# Changing a minibinder against an HTH marR-type domain-containing protein

The target is an HTH marR-type domain-containing protein.

Target sequence: MATEEFPDSFADVLGGVQRLIRRRLRAGMPEPRLRGAQVELLRLVMAHPGIRVSAAARELYLAGNSVSTLVNQLVKAGFLYRETDPEDRRSARLTVTPAAEARMRAWQARRGALVREQVARLSESDRAALAAAVPALRKLAENLHEEVKGI

Starting binder sequence: HNTGRDLRDLFAILLDNVREEVEDVADERGEKPSRDEIKEIGVKEAKEMFPGEEKLIELFGQLVEAVLDGDYARQKELIKQAAEYAEEQNAQ

Here is the predicted structure of the unmutated complex.
């Protein structure tokens, strides 16, 4: 497989940059470690406080009981509040705890600081090239979002 | 009470969790974890998601091996077995 040519090289480099950023950020973000699916659920609930479990399942393209499993994990970890309908847990409404909000905000702030610091170390031409690419990256992200979001 | 589709979703989530942990270990050590270590990661993730579900944990461990082997037919068969097992438990 030839990974040296665009766009294959772009995918490899993008993945590598994302992995290196995650590695640097993890060194200040201790237990519990949150997985990708848990982070996506927390992000959704932060954007839509009070969202029902059934609505979250639709937004994440997951079956209702699989979302309930993720919710149980996050409630046990202290990251979600669940207001349960006594007759049907899938009708429960979700909000993030202050701990989850603080964790997600701190991560976003640390990521921003790291990226600003590293970009400042680049040459002016490399910074300009990255800045000019952001609109195209946004369009790529929008296209990926409009398709099935995941497995 | 999990449907077959719930099981497929949860196994996919578990595979993503294993991939994340394998990447983290590789970054920390500077080298990829061994095959045995990756299977142990998978079993641990499955135990956390399905505590006490020995059959599902076993099937997921085998799925991790099938993924490492690139054996797509076996992967599909294992997911089918897990889904059928989950449906059998619901029928009881």

All structures and binding effects described here are computed predictions, not laboratory measurements.

## Glutamate 20 to aspartate

In the binder's first helix, Glu20 rests against target Arg35 and hydrogen-bonds to the backbone of target Gly36. Predicted binding improves with aspartate.

Asp20 forms salt bridges with target Arg19, Arg22 and Arg26, suggesting that in this sequence the shorter side chain places its negative charge well among the arginines. This variant becomes the parent sequence, on which further changes are made.

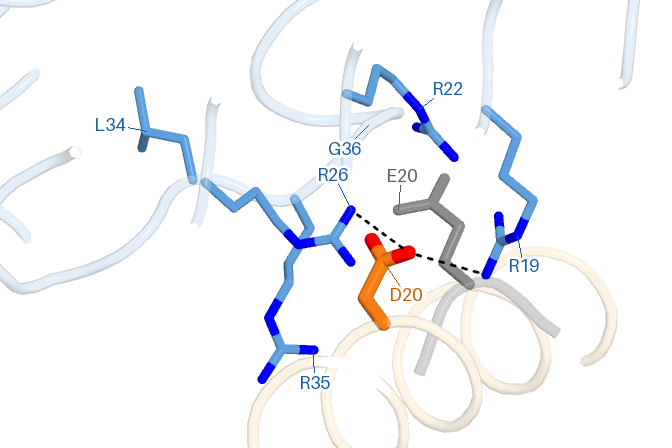
Glutamate 20 to aspartate, with the old side chain gray, the new one orange, and target residues including Arg19, Arg22, Arg26 and Arg35 blue. Dashes in these pictures mark polar contacts in a single prediction; the discussion ignores those that don't recur across predictions.

## Asparagine 17 to aspartate

One helical turn earlier, binder Asn17 lies against target Arg35. The prediction for aspartate here is a large loss.

Asp17 keeps that contact and hydrogen-bonds to the backbone of target Gly36, but the binder shifts, and its His1 and Asp6 lose hydrogen bonds to target Asn65. These distant losses may outweigh the local gain.

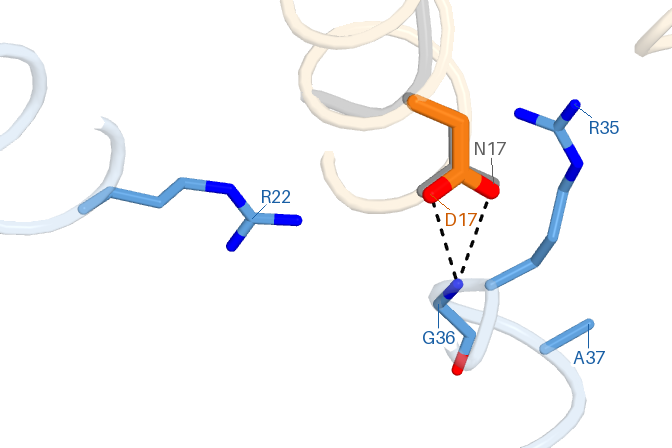
Asparagine 17 to aspartate near target Arg35 and Gly36, with the old binder overlaid on the new pose.

## Arginine 19 to glutamate and glycine 30 to asparagine

Binder Arg19 touches the target's own Arg19 despite their like charges, while binder Gly30, in a loop, has no steady contact. Computationally, this variant binds far less well than the parent sequence.

Neither new residue holds a target contact, and binder Asp6 loses hydrogen bonds to the target backbone. Removing an apparent repulsion may also remove useful packing, though the two changes cannot be separated.

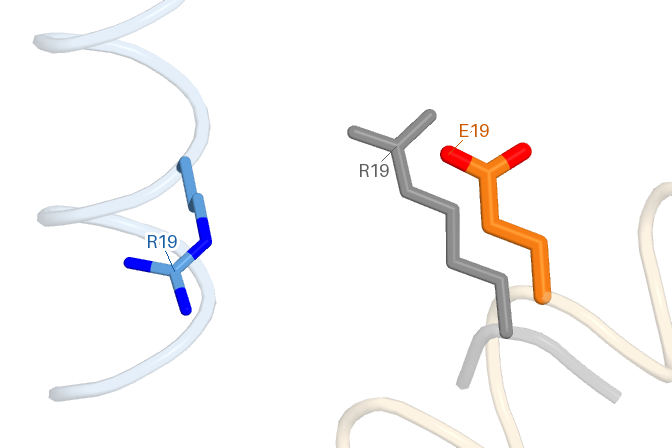
Binder arginine 19 to glutamate, beside target Arg19.

## Glutamate 23 to tyrosine and aspartate 24 to glutamate

In the first helix, binder Glu23 forms salt bridges with target Arg19 and Arg26, and binder Asp24 with target Arg26 and Arg33. This variant shows a large drop in predicted affinity.

Glu24 keeps both bridges, whereas Tyr23 only leans on target Arg19. Tyrosine may replace the lost bridges poorly, or the longer Glu24 may fit awkwardly.

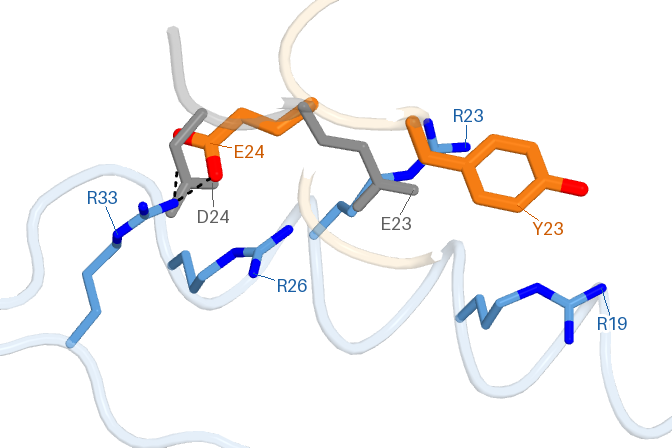
Glutamate 23 to tyrosine and aspartate 24 to glutamate, with target Arg19, Arg23, Arg26 and Arg33.

## Leucine 10 to tyrosine and aspartate 24 to glutamine

Binder Leu10, early in the same helix, sits against target Ser66 and Thr69, while binder Asp24 pairs with target Arg26 and Arg33. Modelled binding worsens with these changes.

The binder adopts a different pose, with Tyr10 against target Glu40 and Tyr61, and Gln24 hydrogen-bonded to target Arg26. Both the added bulk and the lost charge could contribute.

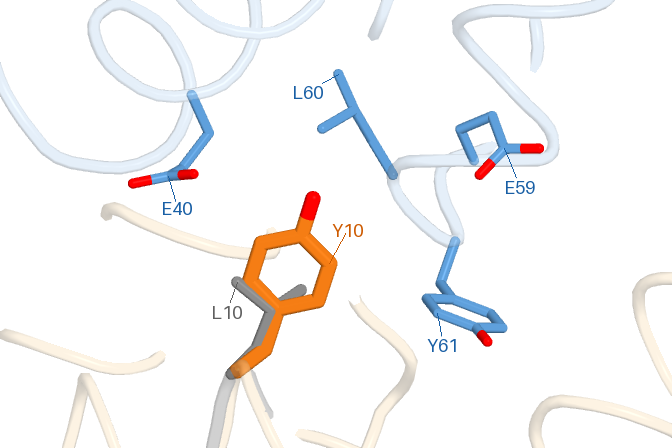
Leucine 10 to tyrosine near target Glu40 and Tyr61, with the old binder overlaid on the new pose.

## Arginine 19 to tyrosine

This change replaces binder Arg19, which touches target Arg19, with an uncharged aromatic residue. The predicted result is a large loss of binding.

Tyr19 touches the same arginine, but the binder shifts and its His1 and Asp6 lose hydrogen bonds to target Asn65. Position 19 may therefore influence how the whole helix sits.

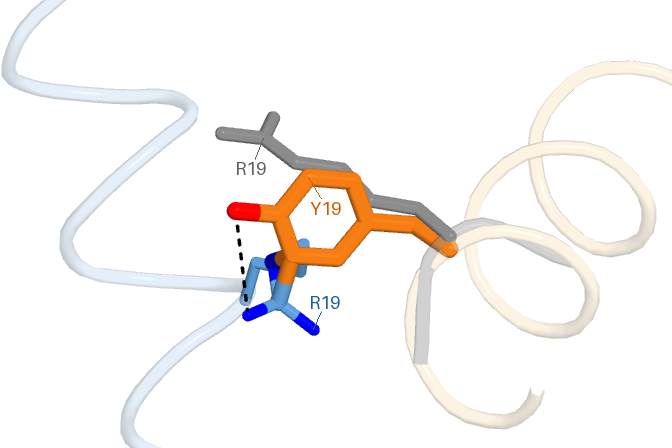
Binder arginine 19 to tyrosine beside target Arg19, with the old binder overlaid on the new pose.

## Glutamate 23 to tryptophan

Binder Glu23 bridges to target Arg19 and Arg26 and touches target Arg23. Computationally, the tryptophan variant binds comparably to the parent sequence.

Trp23 lies against target Arg19, Arg22 and Arg23. Broad aromatic rings pack well with arginine, which plausibly offsets the lost salt bridges. The change is not carried forward.

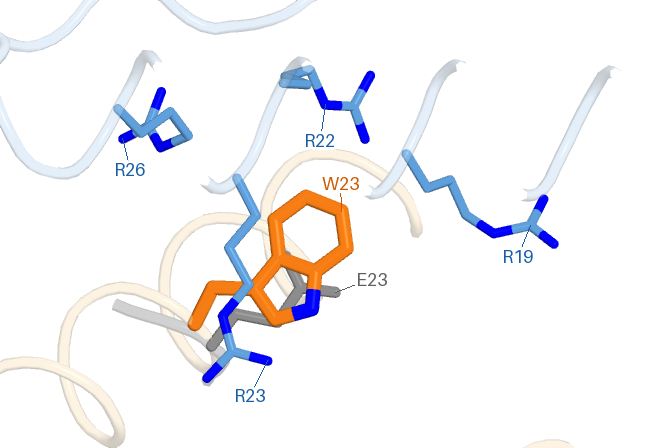
Glutamate 23 to tryptophan, with target Arg19, Arg22, Arg23 and Arg26.

## Arginine 19 to tyrosine and glutamate 23 to histidine

Binder Arg19 and Glu23, a turn apart, both contact target Arg19. Changing them together lowers predicted affinity.

Tyr19 touches target Arg19, His23 touches target Arg23, and binder Asp16 gains a salt bridge to target Arg22. The loss is smaller than with Tyr19 alone, so histidine seems to compensate partly, perhaps through that new bridge.

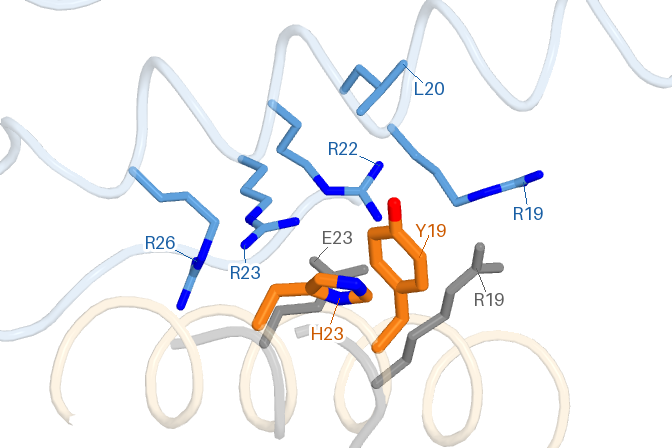
Arginine 19 to tyrosine and glutamate 23 to histidine, near target Arg19, Arg22 and Arg23.

## Asparagine 17 to isoleucine and methionine 49 to leucine

Binder Asn17 touches target Arg35, and Met49, in the binder's second helix, touches target Thr69. Predicted binding worsens sharply with this pair.

The variant cannot be placed reliably on the target, so no contacts explain the result. Either branched side chain might fit poorly.

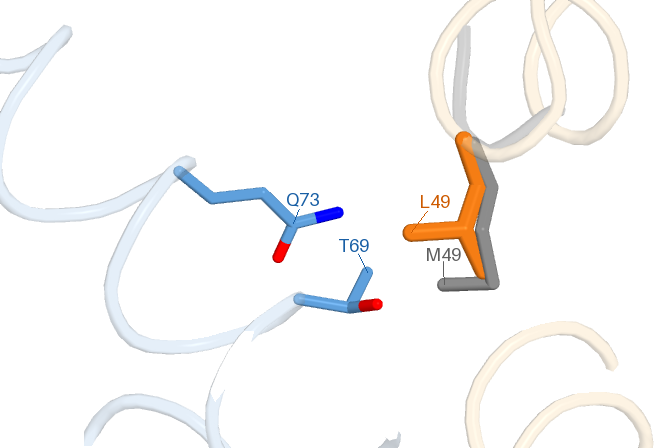
Methionine 49 to leucine near target Thr69 and Gln73, with the variant overlaid on the parent's pose.

## Aspartate 6 to leucine and aspartate 9 to tyrosine

Near the start of the first helix, binder Asp6 hydrogen-bonds to target Asn65 and Ser66, and binder Asp9 to target Ala63 and Ser66. The prediction is a large loss.

The binder's position becomes uncertain. A likely reason is that these bulkier residues cannot reproduce the hydrogen bonds of two compact carboxylates.

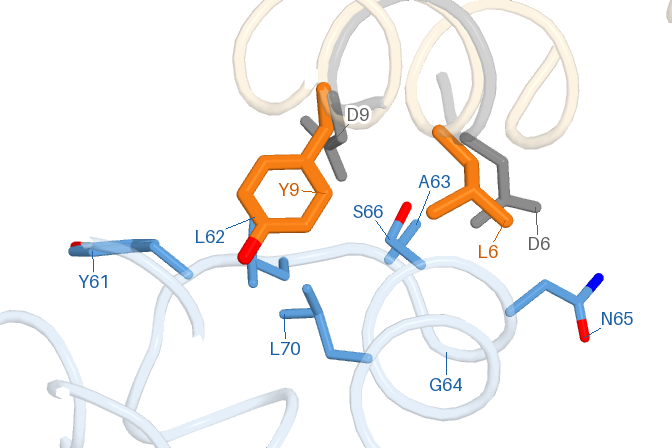
Aspartate 6 to leucine and aspartate 9 to tyrosine near target Ala63, Asn65 and Ser66, overlaid on the parent's pose.

## Arginine 19 to glycine and methionine 49 to glutamate

Binder Arg19 and Met49 contact target Arg19 and Thr69, respectively. Computationally, this variant binds much less favorably than the parent sequence.

No dependable arrangement emerges. Glycine tends to destabilize helices, and glutamate puts charge where a nonpolar side chain sat, so either could be responsible.

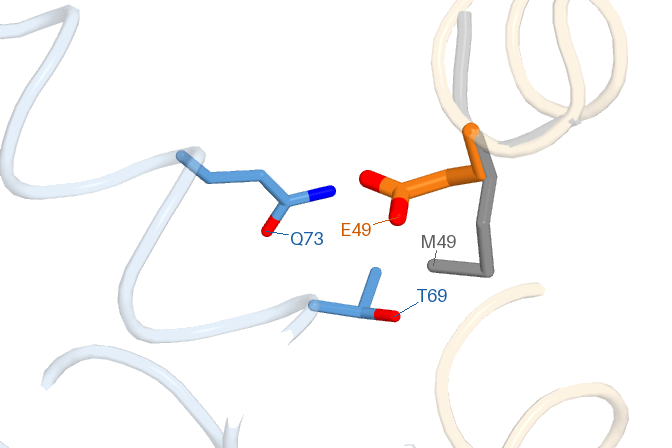
Methionine 49 to glutamate near target Thr69 and Gln73, with the variant overlaid on the parent's pose.

## Aspartate 6 to valine and glutamate 23 to aspartate

Binder Asp6 hydrogen-bonds to target Asn65 and Ser66, while binder Glu23 pairs with target Arg19 and Arg26. Predicted affinity falls steeply for this variant.

Asp23 still makes salt bridges, now to target Arg19 and Arg23. Val6 merely touches target Asn65, and the pose shifts. Valine's side chain cannot hydrogen-bond, making it the likelier cause, although it is not tested alone.

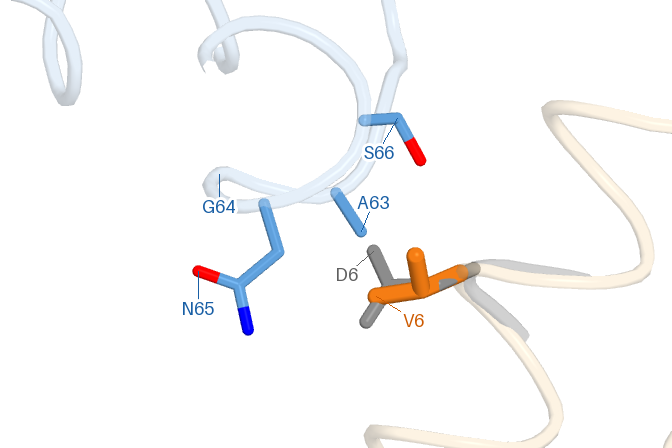
Aspartate 6 to valine, with target Ala63, Gly64, Asn65 and Ser66.

## Leucine 10 to lysine and aspartate 27 to leucine

Binder Leu10 contacts target Ser66 and Thr69, and Asp27, late in the same helix, pairs with target Arg23. Modelled binding worsens greatly.

Lys10 retains only the Ser66 contact, Leu27 touches target Ala27, and binder Asp6 and Asp9 each lose a hydrogen bond. Both changes make the binder more positive, which probably suits this arginine-rich site poorly.

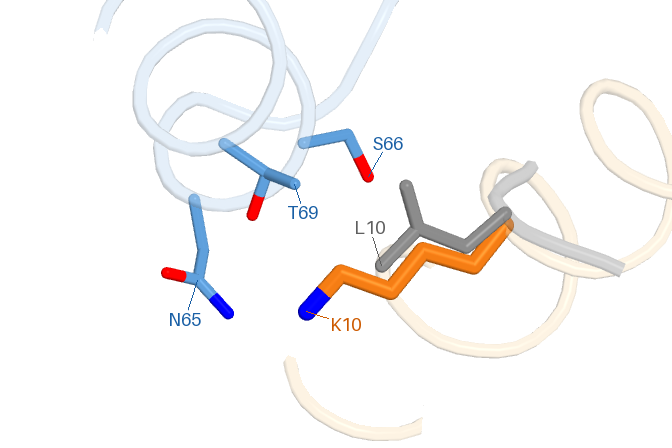
Leucine 10 to lysine, with target Asn65, Ser66 and Thr69.

## Asparagine 17 to aspartate and glutamate 21 to methionine

Binder Asn17 touches target Arg35, and binder Glu21, one turn along, forms a salt bridge with it. The prediction for this pair is a gain.

Asp17 now bridges to target Arg33 and Arg35, and Met21 lies against target Arg33. Binder Glu48 and Met49 also gain contacts with target Arg35. Since Asp17 alone fares badly, the change at 21 reverses its fortunes, perhaps by removing a competing negative charge. Met21 alone is untested. Both changes enter the parent sequence.

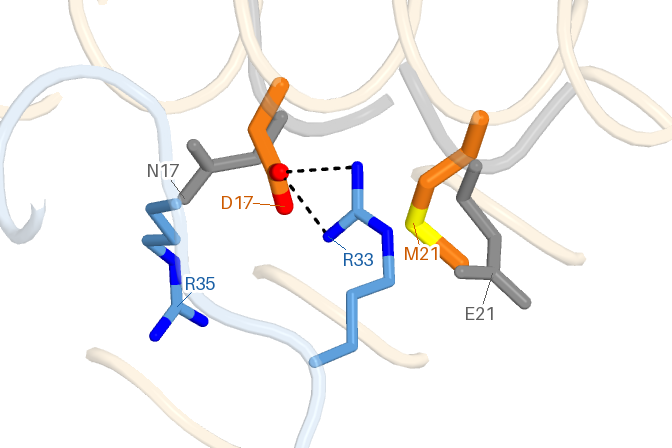
Asparagine 17 to aspartate and glutamate 21 to methionine, with target Arg33 and Arg35.

## Histidine 1 to threonine and glycine 4 to proline

His1, in the binder's opening loop, hydrogen-bonds through its backbone to target Asn65, while binder Gly4 has no lasting target contact. Predicted binding improves with these changes.

Thr1 keeps the same bond and Pro4 adds no steady contact, so contacts do not explain the gain. Proline may stiffen the start of the first helix, but neither change is isolated. Both join the parent sequence.

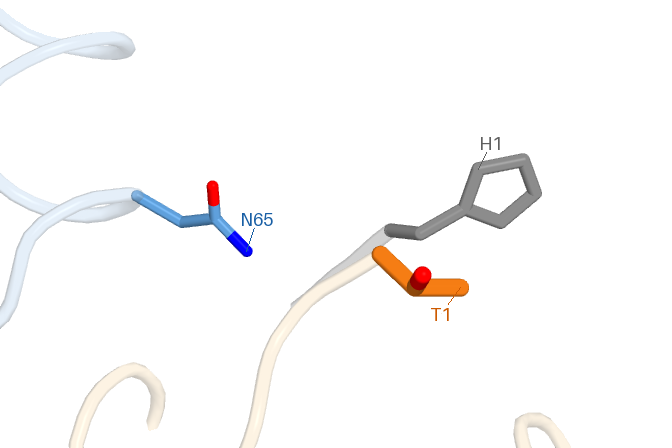
Histidine 1 to threonine, beside target Asn65.

## Asparagine 2 to phenylalanine and aspartate 20 to glutamate

Binder Asn2, in the opening loop, grazes target Asn65, while binder Asp20 now pairs with target Arg26. Computationally, this variant binds about as well as the parent sequence.

Phe2 only brushes target Asn65 and Thr69. Glu20 bridges to target Arg22, Arg26 and Arg33, but binder Leu10 and Ile13 lose contact with target Thr69 and Leu70, respectively. These effects may cancel, and the preferred length at position 20 may depend on its neighbors. Neither change is kept.

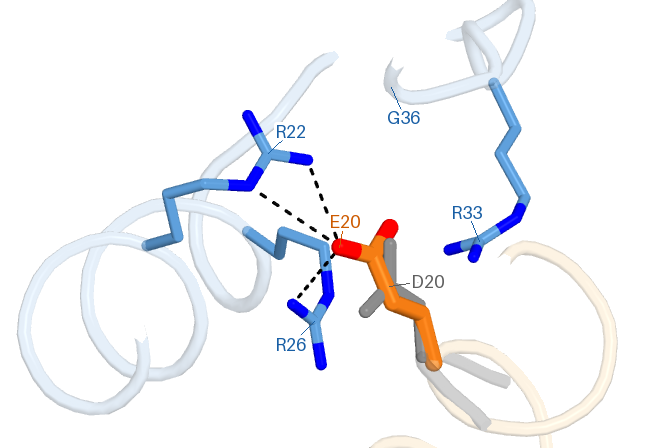
Aspartate 20 to glutamate, with target Arg22, Arg26, Arg33 and Gly36.

## What this target wants from a binder

The best design carries Thr1, Pro4, Asp17, Asp20 and Met21. It is predicted to bind far better than the starting binder, with a confidently modelled interface.

Final sequence: TNTPRDLRDLFAILLDDVRDMVEDVADERGEKPSRDEIKEIGVKEAKEMFPGEEKLIELFGQLVEAVLDGDYARQKELIKQAAEYAEEQNAQ

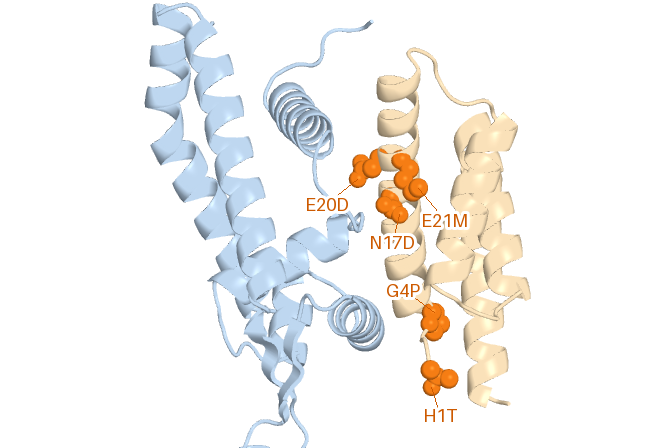
The final complex, with the target pale blue, the binder pale orange, and side chains that differ from the start as orange spheres.

The predictions favor an acidic helix face against the target's arginines. Binder Asp17, Asp20, Glu23, Asp24 and Asp27 collectively pair with target Arg23, Arg26, Arg33 and Arg35, supported by Glu45 and Glu48 from the binder's second helix. Placement matters as well as charge: Asp17 is favored beside Met21 but not beside Glu21, and position 23 tolerates tryptophan.

Toward the binder's amino terminus, the predictions favor small hydrogen-bond acceptors, Asp6 and Asp9, against target Ala63, Asn65 and Ser66, preceded by the Thr1 and Pro4 pair. Nearby, the binder's aliphatic Leu10 and Ile13 cover target Thr69, Leu70 and Ala37.

They disfavor every tested replacement of binder Arg19, despite its like-charged neighbor. Variants with hydrophobic residues at binder positions 6, 9, 17 or 27, tyrosine or lysine at 10, or replacements for Asp24 or Met49 also fare worse, though that evidence comes entirely from paired changes. Several unfavorable variants lose hydrogen bonds around target Asn65, so the predictions favor preserving that network even when a change lies far along the helix.